Designing a nanobody against a DUF465 protein

The target is a DUF465 domain-containing protein from Wenzhouxiangellaceae, possibly just one domain of it.

Target sequence: MSQSVIEKFRKFLSREERERILKREKLHKILKKMRKKQKELEEELAECHDVETASKLRKKIRILQEQRRKGTEMLAELRRLARQAEGGSHQSR

Starting nanobody: QVQLVESGGSLVQPGGSLRLSCAASGRTDGIRSMGWFRQAPGKEREFVAAIFLVSGIPNYADSAKGRFTLSRDNTKNTVYLQMNSLKPDDTAVYYCAARVRRPGSSSLEKTYYWGQGTQVTVSS

Co-folded model of the target and the binder:
């Protein structure tokens, strides 16, 4: 396909496809911020000297880890659906 | 490169209350915790309270628990120490401290910044 034909085909992509692309990009950015925050909380835990404070920090880290796990699974599913919508040789997945 | 400005130290009667403030300025993006230490005449400087800035969780020395409350205002890089039920034993110079972590810095001597201190006197 020529570059001009490819560009015309992109113009016919539905609003829904463009919205899905933006959703994946936003989710990826959120996951990056969550990863950074988790590292910062782990640094505070490593410097913590008090048992009660350490317990509160571990709980915050566990909640964040679970949220990141769910977000990572959601992003993977969105990427799988995008590959499936494109068609081709990927049906064995 | 972090400046700490304390205020609020005063003379108060036993049983009284006082609120100390510490404002951080300069390169504040690397501050990981802020808090208070105190030093009475003839004694070593001792920890009073600190707050972790990412989690927002405070930590107190035993002598402060139940009487002192540490809080912060993130929009102004400011921490407050509310001191209630003050006793003569609380008389000291109170120092604000900030612990800073900088990527790429090899100087451990620049890990902590200190304010000038503010005098708290609890006496009749």
């Amino acid at each position: 396909m020529s570059q001009s034909v490819i560009e015309k085909f992109r113009k016919f992509l539905s609003r829904e496809e463009r919205e899905r692309i933006l959703k994946r990009e936003k989710l990826h950015k959120i996951l990056k911020k969550m990863r950074k925050k988790q590292k910062e909380l782990e640094e505070e835990l490593a410097e913590c000297h008090d048992v009660e404070t350490a317990s509160k920090l571990r709980k915050k880290i566990r909640i964040l880890q679970e949220q990141r796990r769910k977000g990572t699974e959601m992003l993977a599913e969105l990427r799988r659906l995008a590959r499936q919508a494109e068609g081709g040789s990927h049906q064995s997945r | 490169q972090v400046q700490l400005v304390e205020s609020g130290g005063s003379l108060v009667q036993p049983g009284g209350s006082l609120r100390l403030s510490c404002a951080a300025s300069g390169r504040t993006d690397g501050i990981r915790s802020m808090g208070w230490f105190r030093q009475a005449p003839g004694k070593e400087r001792e920890f009073v309270a600190a707050i972790f800035l990412v989690s927002g969780i405070p930590n107190y020395a035993d002598s402060a628990k139940g009487r002192f409350t540490l809080s912060r205002d993130n929009t102004k890089n400011t921490v407050y120490l509310q001191m209630n039920s003050l006793k003569p034993d609380d008389t000291a110079v109170y120092y604000c401290a900030a612990r800073v972590r900088r990527p790429g810095s090899s100087s451990l001597e620049k890990t902590y910044y200190w304010g000038q201190g503010t005098q708290v006197t609890v006496s009749s």

Numbering runs sequentially along each chain, not by an antibody scheme. The site covers two helical stretches of the target, K37 to E47 and T53 to K60, and the loop between them. All structures and binding effects here are computed, and however reasonable they look, none has been measured.

At the start, the nanobody's F52 rests against target E44, C48, T53 and L57. Its V54 meets target E40 and L41, its S55 hydrogen-bonds to target E44, and its I57 lies along the second helix. Its R32 and R99 form salt bridges with target E43 and E47, respectively. Each candidate is compared with the best design so far, the parent sequence.

1. What does F52I/L53V/S55Y do in CDR2? The candidate scores far below the parent sequence and yields no reliable pose. Isoleucine lacks the flat ring of F52, and tyrosine may be too long to keep serine's side-chain hydrogen bond to target E44. Position 53 only grazed the target, but the mutations cannot be judged separately.

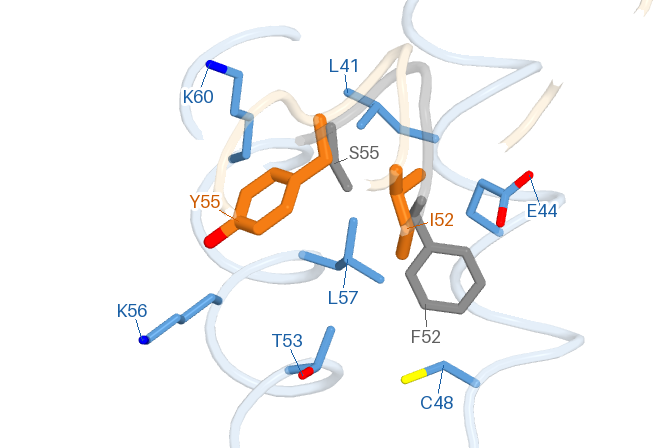
S55Y and F52I near target E44, C48, L57 and K60, with old side chains gray, new ones orange and target residues blue. The close-ups each come from a single predicted structure, whose polar contacts are dashed; the text counts only contacts that most of the models share.

2. How does R99Y/R101I fare in CDR3? It scores below the parent sequence, and its placement is uncertain. R99 paired with target E47, while R101 brushed target E43. Removing positive charge beside these glutamates is a plausible cause.

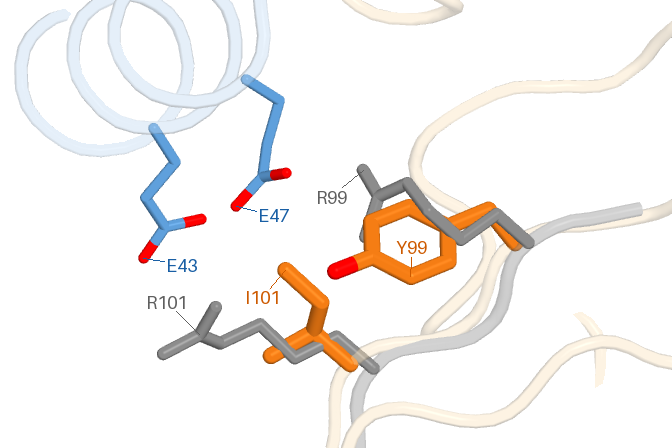
R99Y and R101I with target E43 and E47.

3. What about R32Y/L53P, spanning CDR1 and CDR2? The pair is predicted to destabilize the complex greatly, and no dependable pose emerges. Tyrosine cannot keep the salt bridge to target E43, and proline restricts the backbone next to F52. Either could contribute.

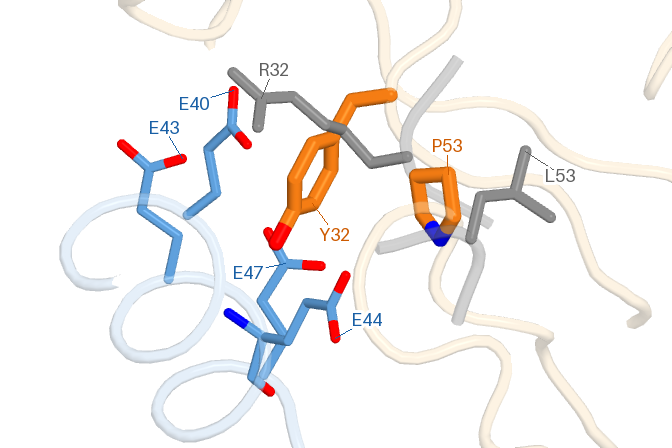
R32Y and L53P with target E40, E43, E44 and E47.

4. What follows from the charge changes of R32D/S55R? The candidate scores far below the parent sequence. Its pose is unresolved, but aspartate could repel target E43, which R32 attracted. Arginine at 55 puts a long, positive side chain where serine fitted between target E44 and K60.

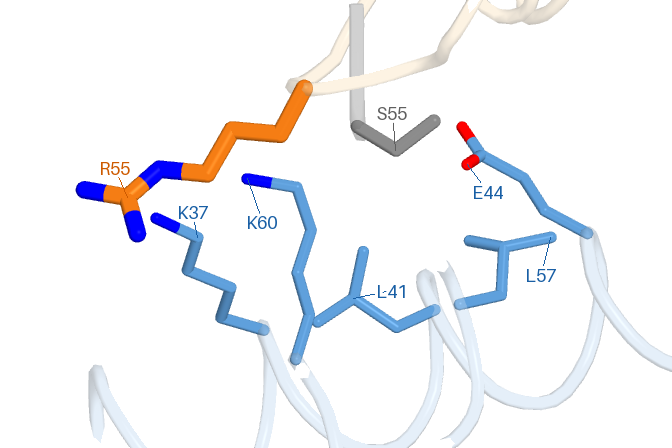
S55R, laid onto the parent's pose, with target K37, L41, E44, L57 and K60.

5. Where does R32N/F52D leave the design? It scores far below the parent sequence, without a trustworthy placement. Asparagine gives up the salt bridge to target E43. Aspartate replaces a ring that covered target C48 and L57 with a charge near target E44, probably an unfavorable exchange.

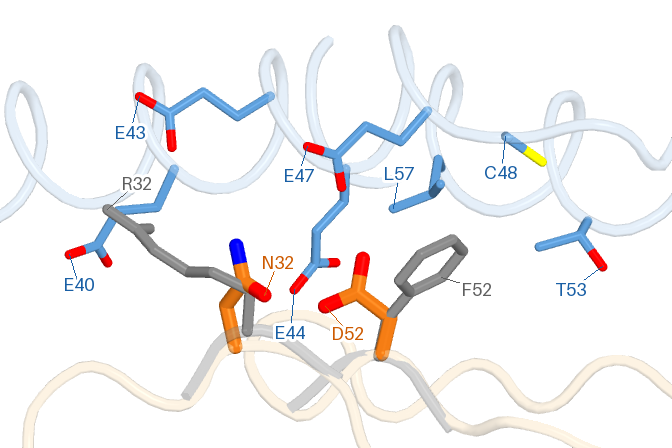
F52D and R32N, laid onto the parent's pose, with target E43, E44, C48 and L57.

6. What happens with R32I/L53N/P58D? This candidate scores above the parent sequence and replaces it. I32 only packs against target E43, but the nanobody's R101 now supplies a salt bridge to that glutamate. N53 gains a backbone hydrogen bond to target E44, while D58, like the proline, just grazes target T53. The new contacts may offset the lost one, so losing R32 need not explain the earlier setbacks.

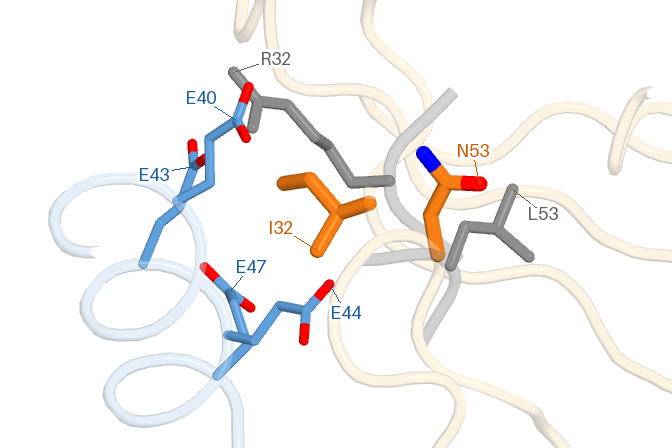
R32I and L53N with target E40, E43, E44 and E47.

7. How does the complex respond to V54R/R101Y, in CDR2 and CDR3? The mutations are predicted to destabilize it severely, leaving the pose in doubt. V54 nestled against target K37, E40 and L41, where arginine may be too large or repelled by the lysine. Tyrosine also removes the newly formed salt bridge to target E43.

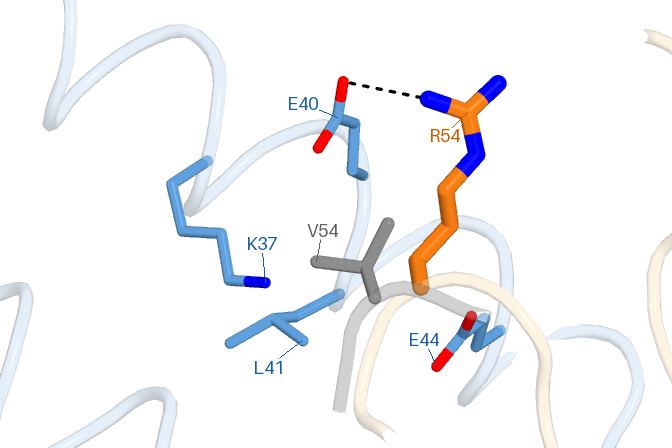
V54R with target K37, E40, L41 and E44.

8. What of S33T/N53S/D58A, in CDR1 and CDR2? The candidate scores below the parent sequence. S53 retains the backbone hydrogen bond to target E44, while T33 and A58 only skim target E47 and T53, respectively. The nanobody's I32 and R101 both stop packing against target E43, which may account for the decline.

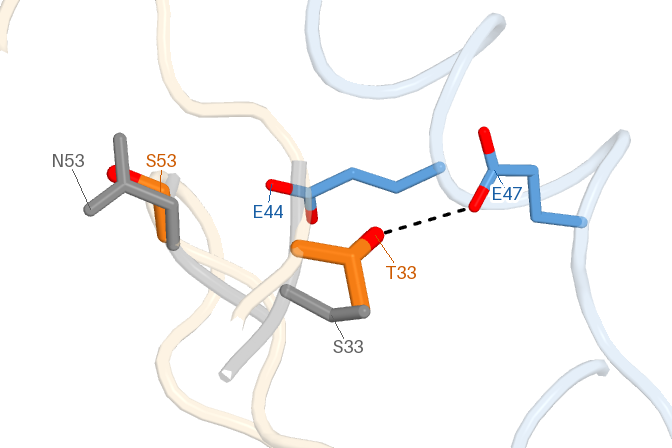
N53S and S33T with target E44 and E47.

9. What is the effect of F52N/I57W/R101K? It scores far below the parent sequence and cannot be placed with confidence. Asparagine gives up the broad surface of F52, and tryptophan may crowd the helix that I57 lay along. Lysine keeps the charge that paired with target E43, though with different geometry.

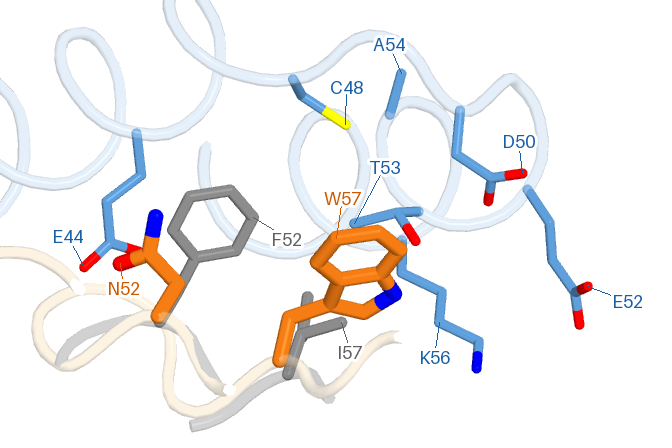
I57W and F52N, laid onto the parent's pose, with target E44, C48, D50, T53 and K56.

10. And I57L/Y112W, in CDR2 and CDR3? The pair is predicted to stabilize the complex and is carried forward. Leucine meets the same target residues as isoleucine: T53, K56, L57 and K60. Position 112 makes no lasting contact before or after. Elsewhere, the nanobody's D58 gains a backbone hydrogen bond to target T53, its N59 bonds to the backbone of target D50, and its framework K65 forms a salt bridge with D50, although S55 leaves target K60. Leucine's different branching may let CDR2 settle closer, but an indirect effect of W112 remains possible.

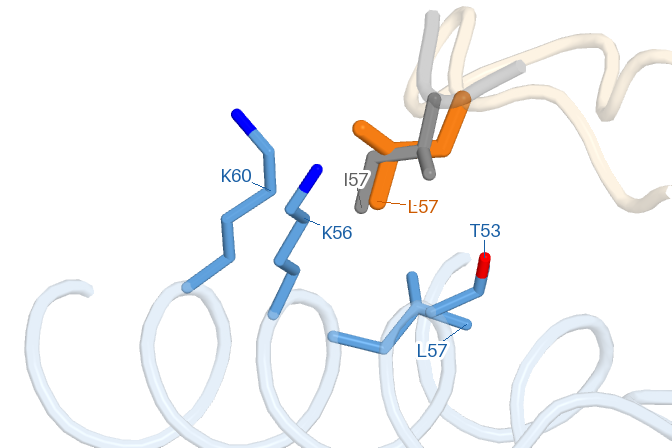
I57L with target T53, K56, L57 and K60.

11. What does F52Q/L57H bring to CDR2? It scores far below the parent sequence, with no clear pose. Both old side chains touched target T53 and L57, and more polar replacements probably cover that patch poorly.

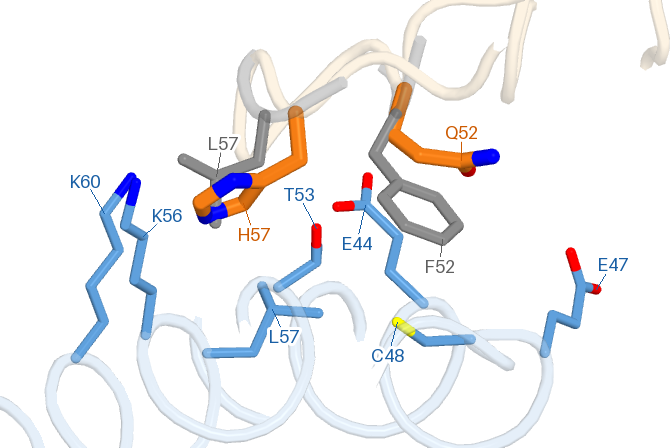
F52Q and L57H with target E44, C48, T53, L57 and K60.

12. How about F52Y/L57T at the same positions? A large destabilization of the complex is predicted, and the placement is unreliable. Tyrosine keeps the ring but adds a hydroxyl that may not fit near target C48 and L57. Threonine may be too short to reach along the helix.

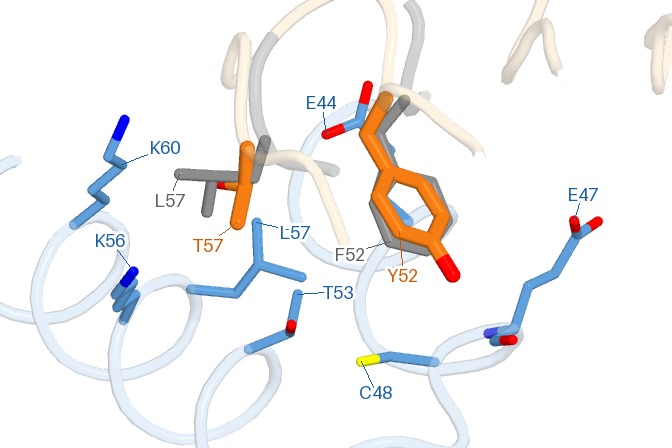
F52Y and L57T with target C48, T53, K56, L57 and K60.

13. What comes of F52W/S107D, in CDR2 and CDR3? The candidate scores far below the parent sequence. W52 still meets target E44, E47 and C48 but loses T53 and L57, and D107 drops serine's faint contact with target E43. The bonds from the nanobody's D58, N59 and K65 also vanish, suggesting that the larger ring displaces this edge of the interface.

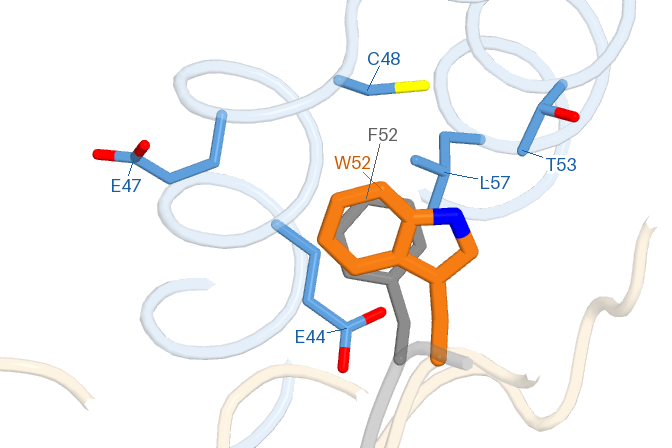
F52W with target E44, E47, C48, T53 and L57.

14. How does F52V/N53R compare? It scores far below the parent sequence and gives no credible pose. Valine is probably too small to span both target helices. Arginine might seem to suit target E44, but N53 bonded to it through the backbone, which needs no charged side chain.

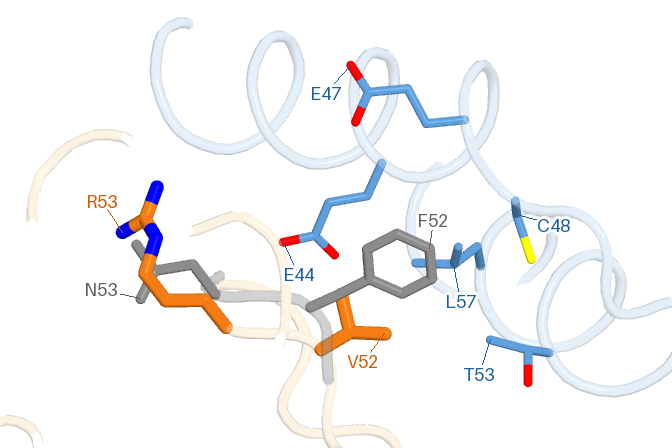
F52V and N53R with target E44, E47, C48, T53 and L57.

15. What results from I32M/F52L/L57E? The mutations are predicted to destabilize the complex substantially. Position 32 shifts from target E44, its partner in the parent sequence, to E40. E57 forms salt bridges with target K56 and K60, and the nanobody's R101 and K110 pair with target E40 and E43. However, L52 touches only target E44, and neither 52 nor 57 reaches target L57. Exposed charge pairs apparently cannot repay the lost hydrophobic packing.

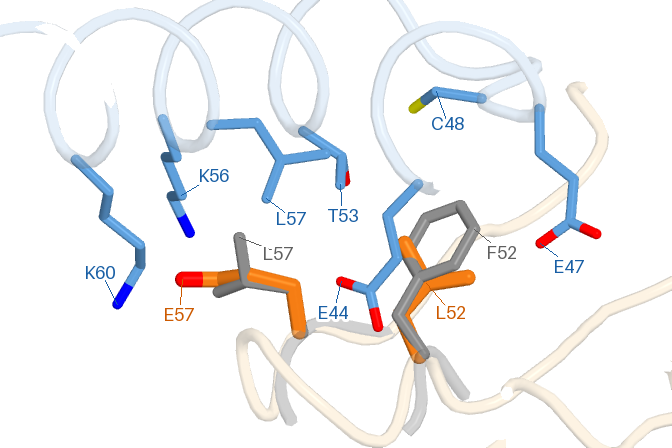
L57E and F52L with target E44, C48, K56, L57 and K60.

16. What does I32R/S33T do in CDR1? It scores above the parent sequence and is kept. Where isoleucine leaned on target E44, arginine forms salt bridges with target E40 and E43, while R101 gives up its own bridge to E43. The nanobody's V54 gains packing on target E44, and its S55 returns to target K60. T33 only brushes target E47, so arginine is the likelier contributor, though it is not tested alone.

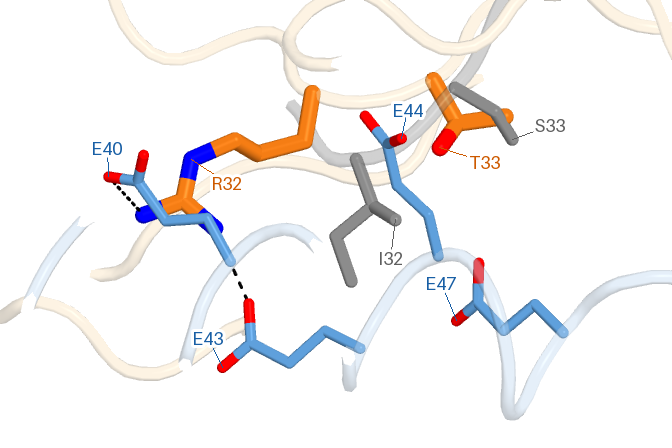
I32R and S33T with target E40, E43, E44 and E47.

This last candidate is the best overall. It carries S33T/L53N/I57L/P58D/Y112W, with the original R32 restored, and scores far above the starting nanobody. Its predicted interface is moderately confident.

Final nanobody: QVQLVESGGSLVQPGGSLRLSCAASGRTDGIRTMGWFRQAPGKEREFVAAIFNVSGLDNYADSAKGRFTLSRDNTKNTVYLQMNSLKPDDTAVYYCAARVRRPGSSSLEKTWYWGQGTQVTVSS

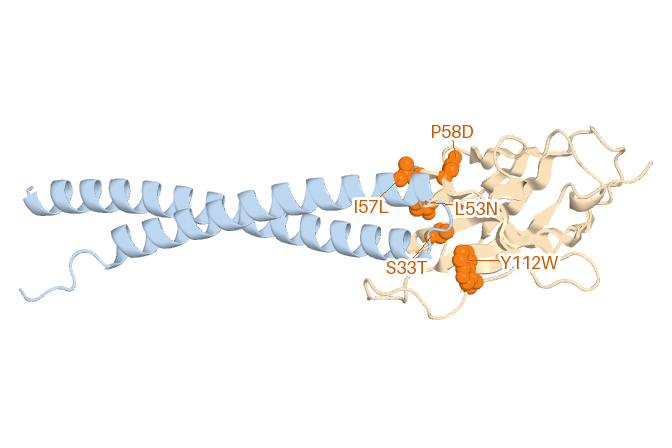
The final complex, with the target pale blue, the nanobody pale orange and side chains that differ from the start as orange spheres.

So what does this target want? The predictions favor a hydrophobic center in CDR2: phenylalanine at 52 across target C48, T53 and L57, leucine at 57 along the second helix, and compact valine at 54 against target L41. Every candidate that replaces F52 scores far lower, although each carries other mutations too.

Around that center, they favor small, polar S55 bonding to target E44, and arginines at 32 and 99 facing target E40, E43 and E47. The nanobody's D58, N59 and K65 hold the target's loop and nearby T53. The predictions argue against bulky residues at 54, 55 or 57, against stripping positive charge from the side facing the glutamates, and against trading central packing for exposed salt bridges.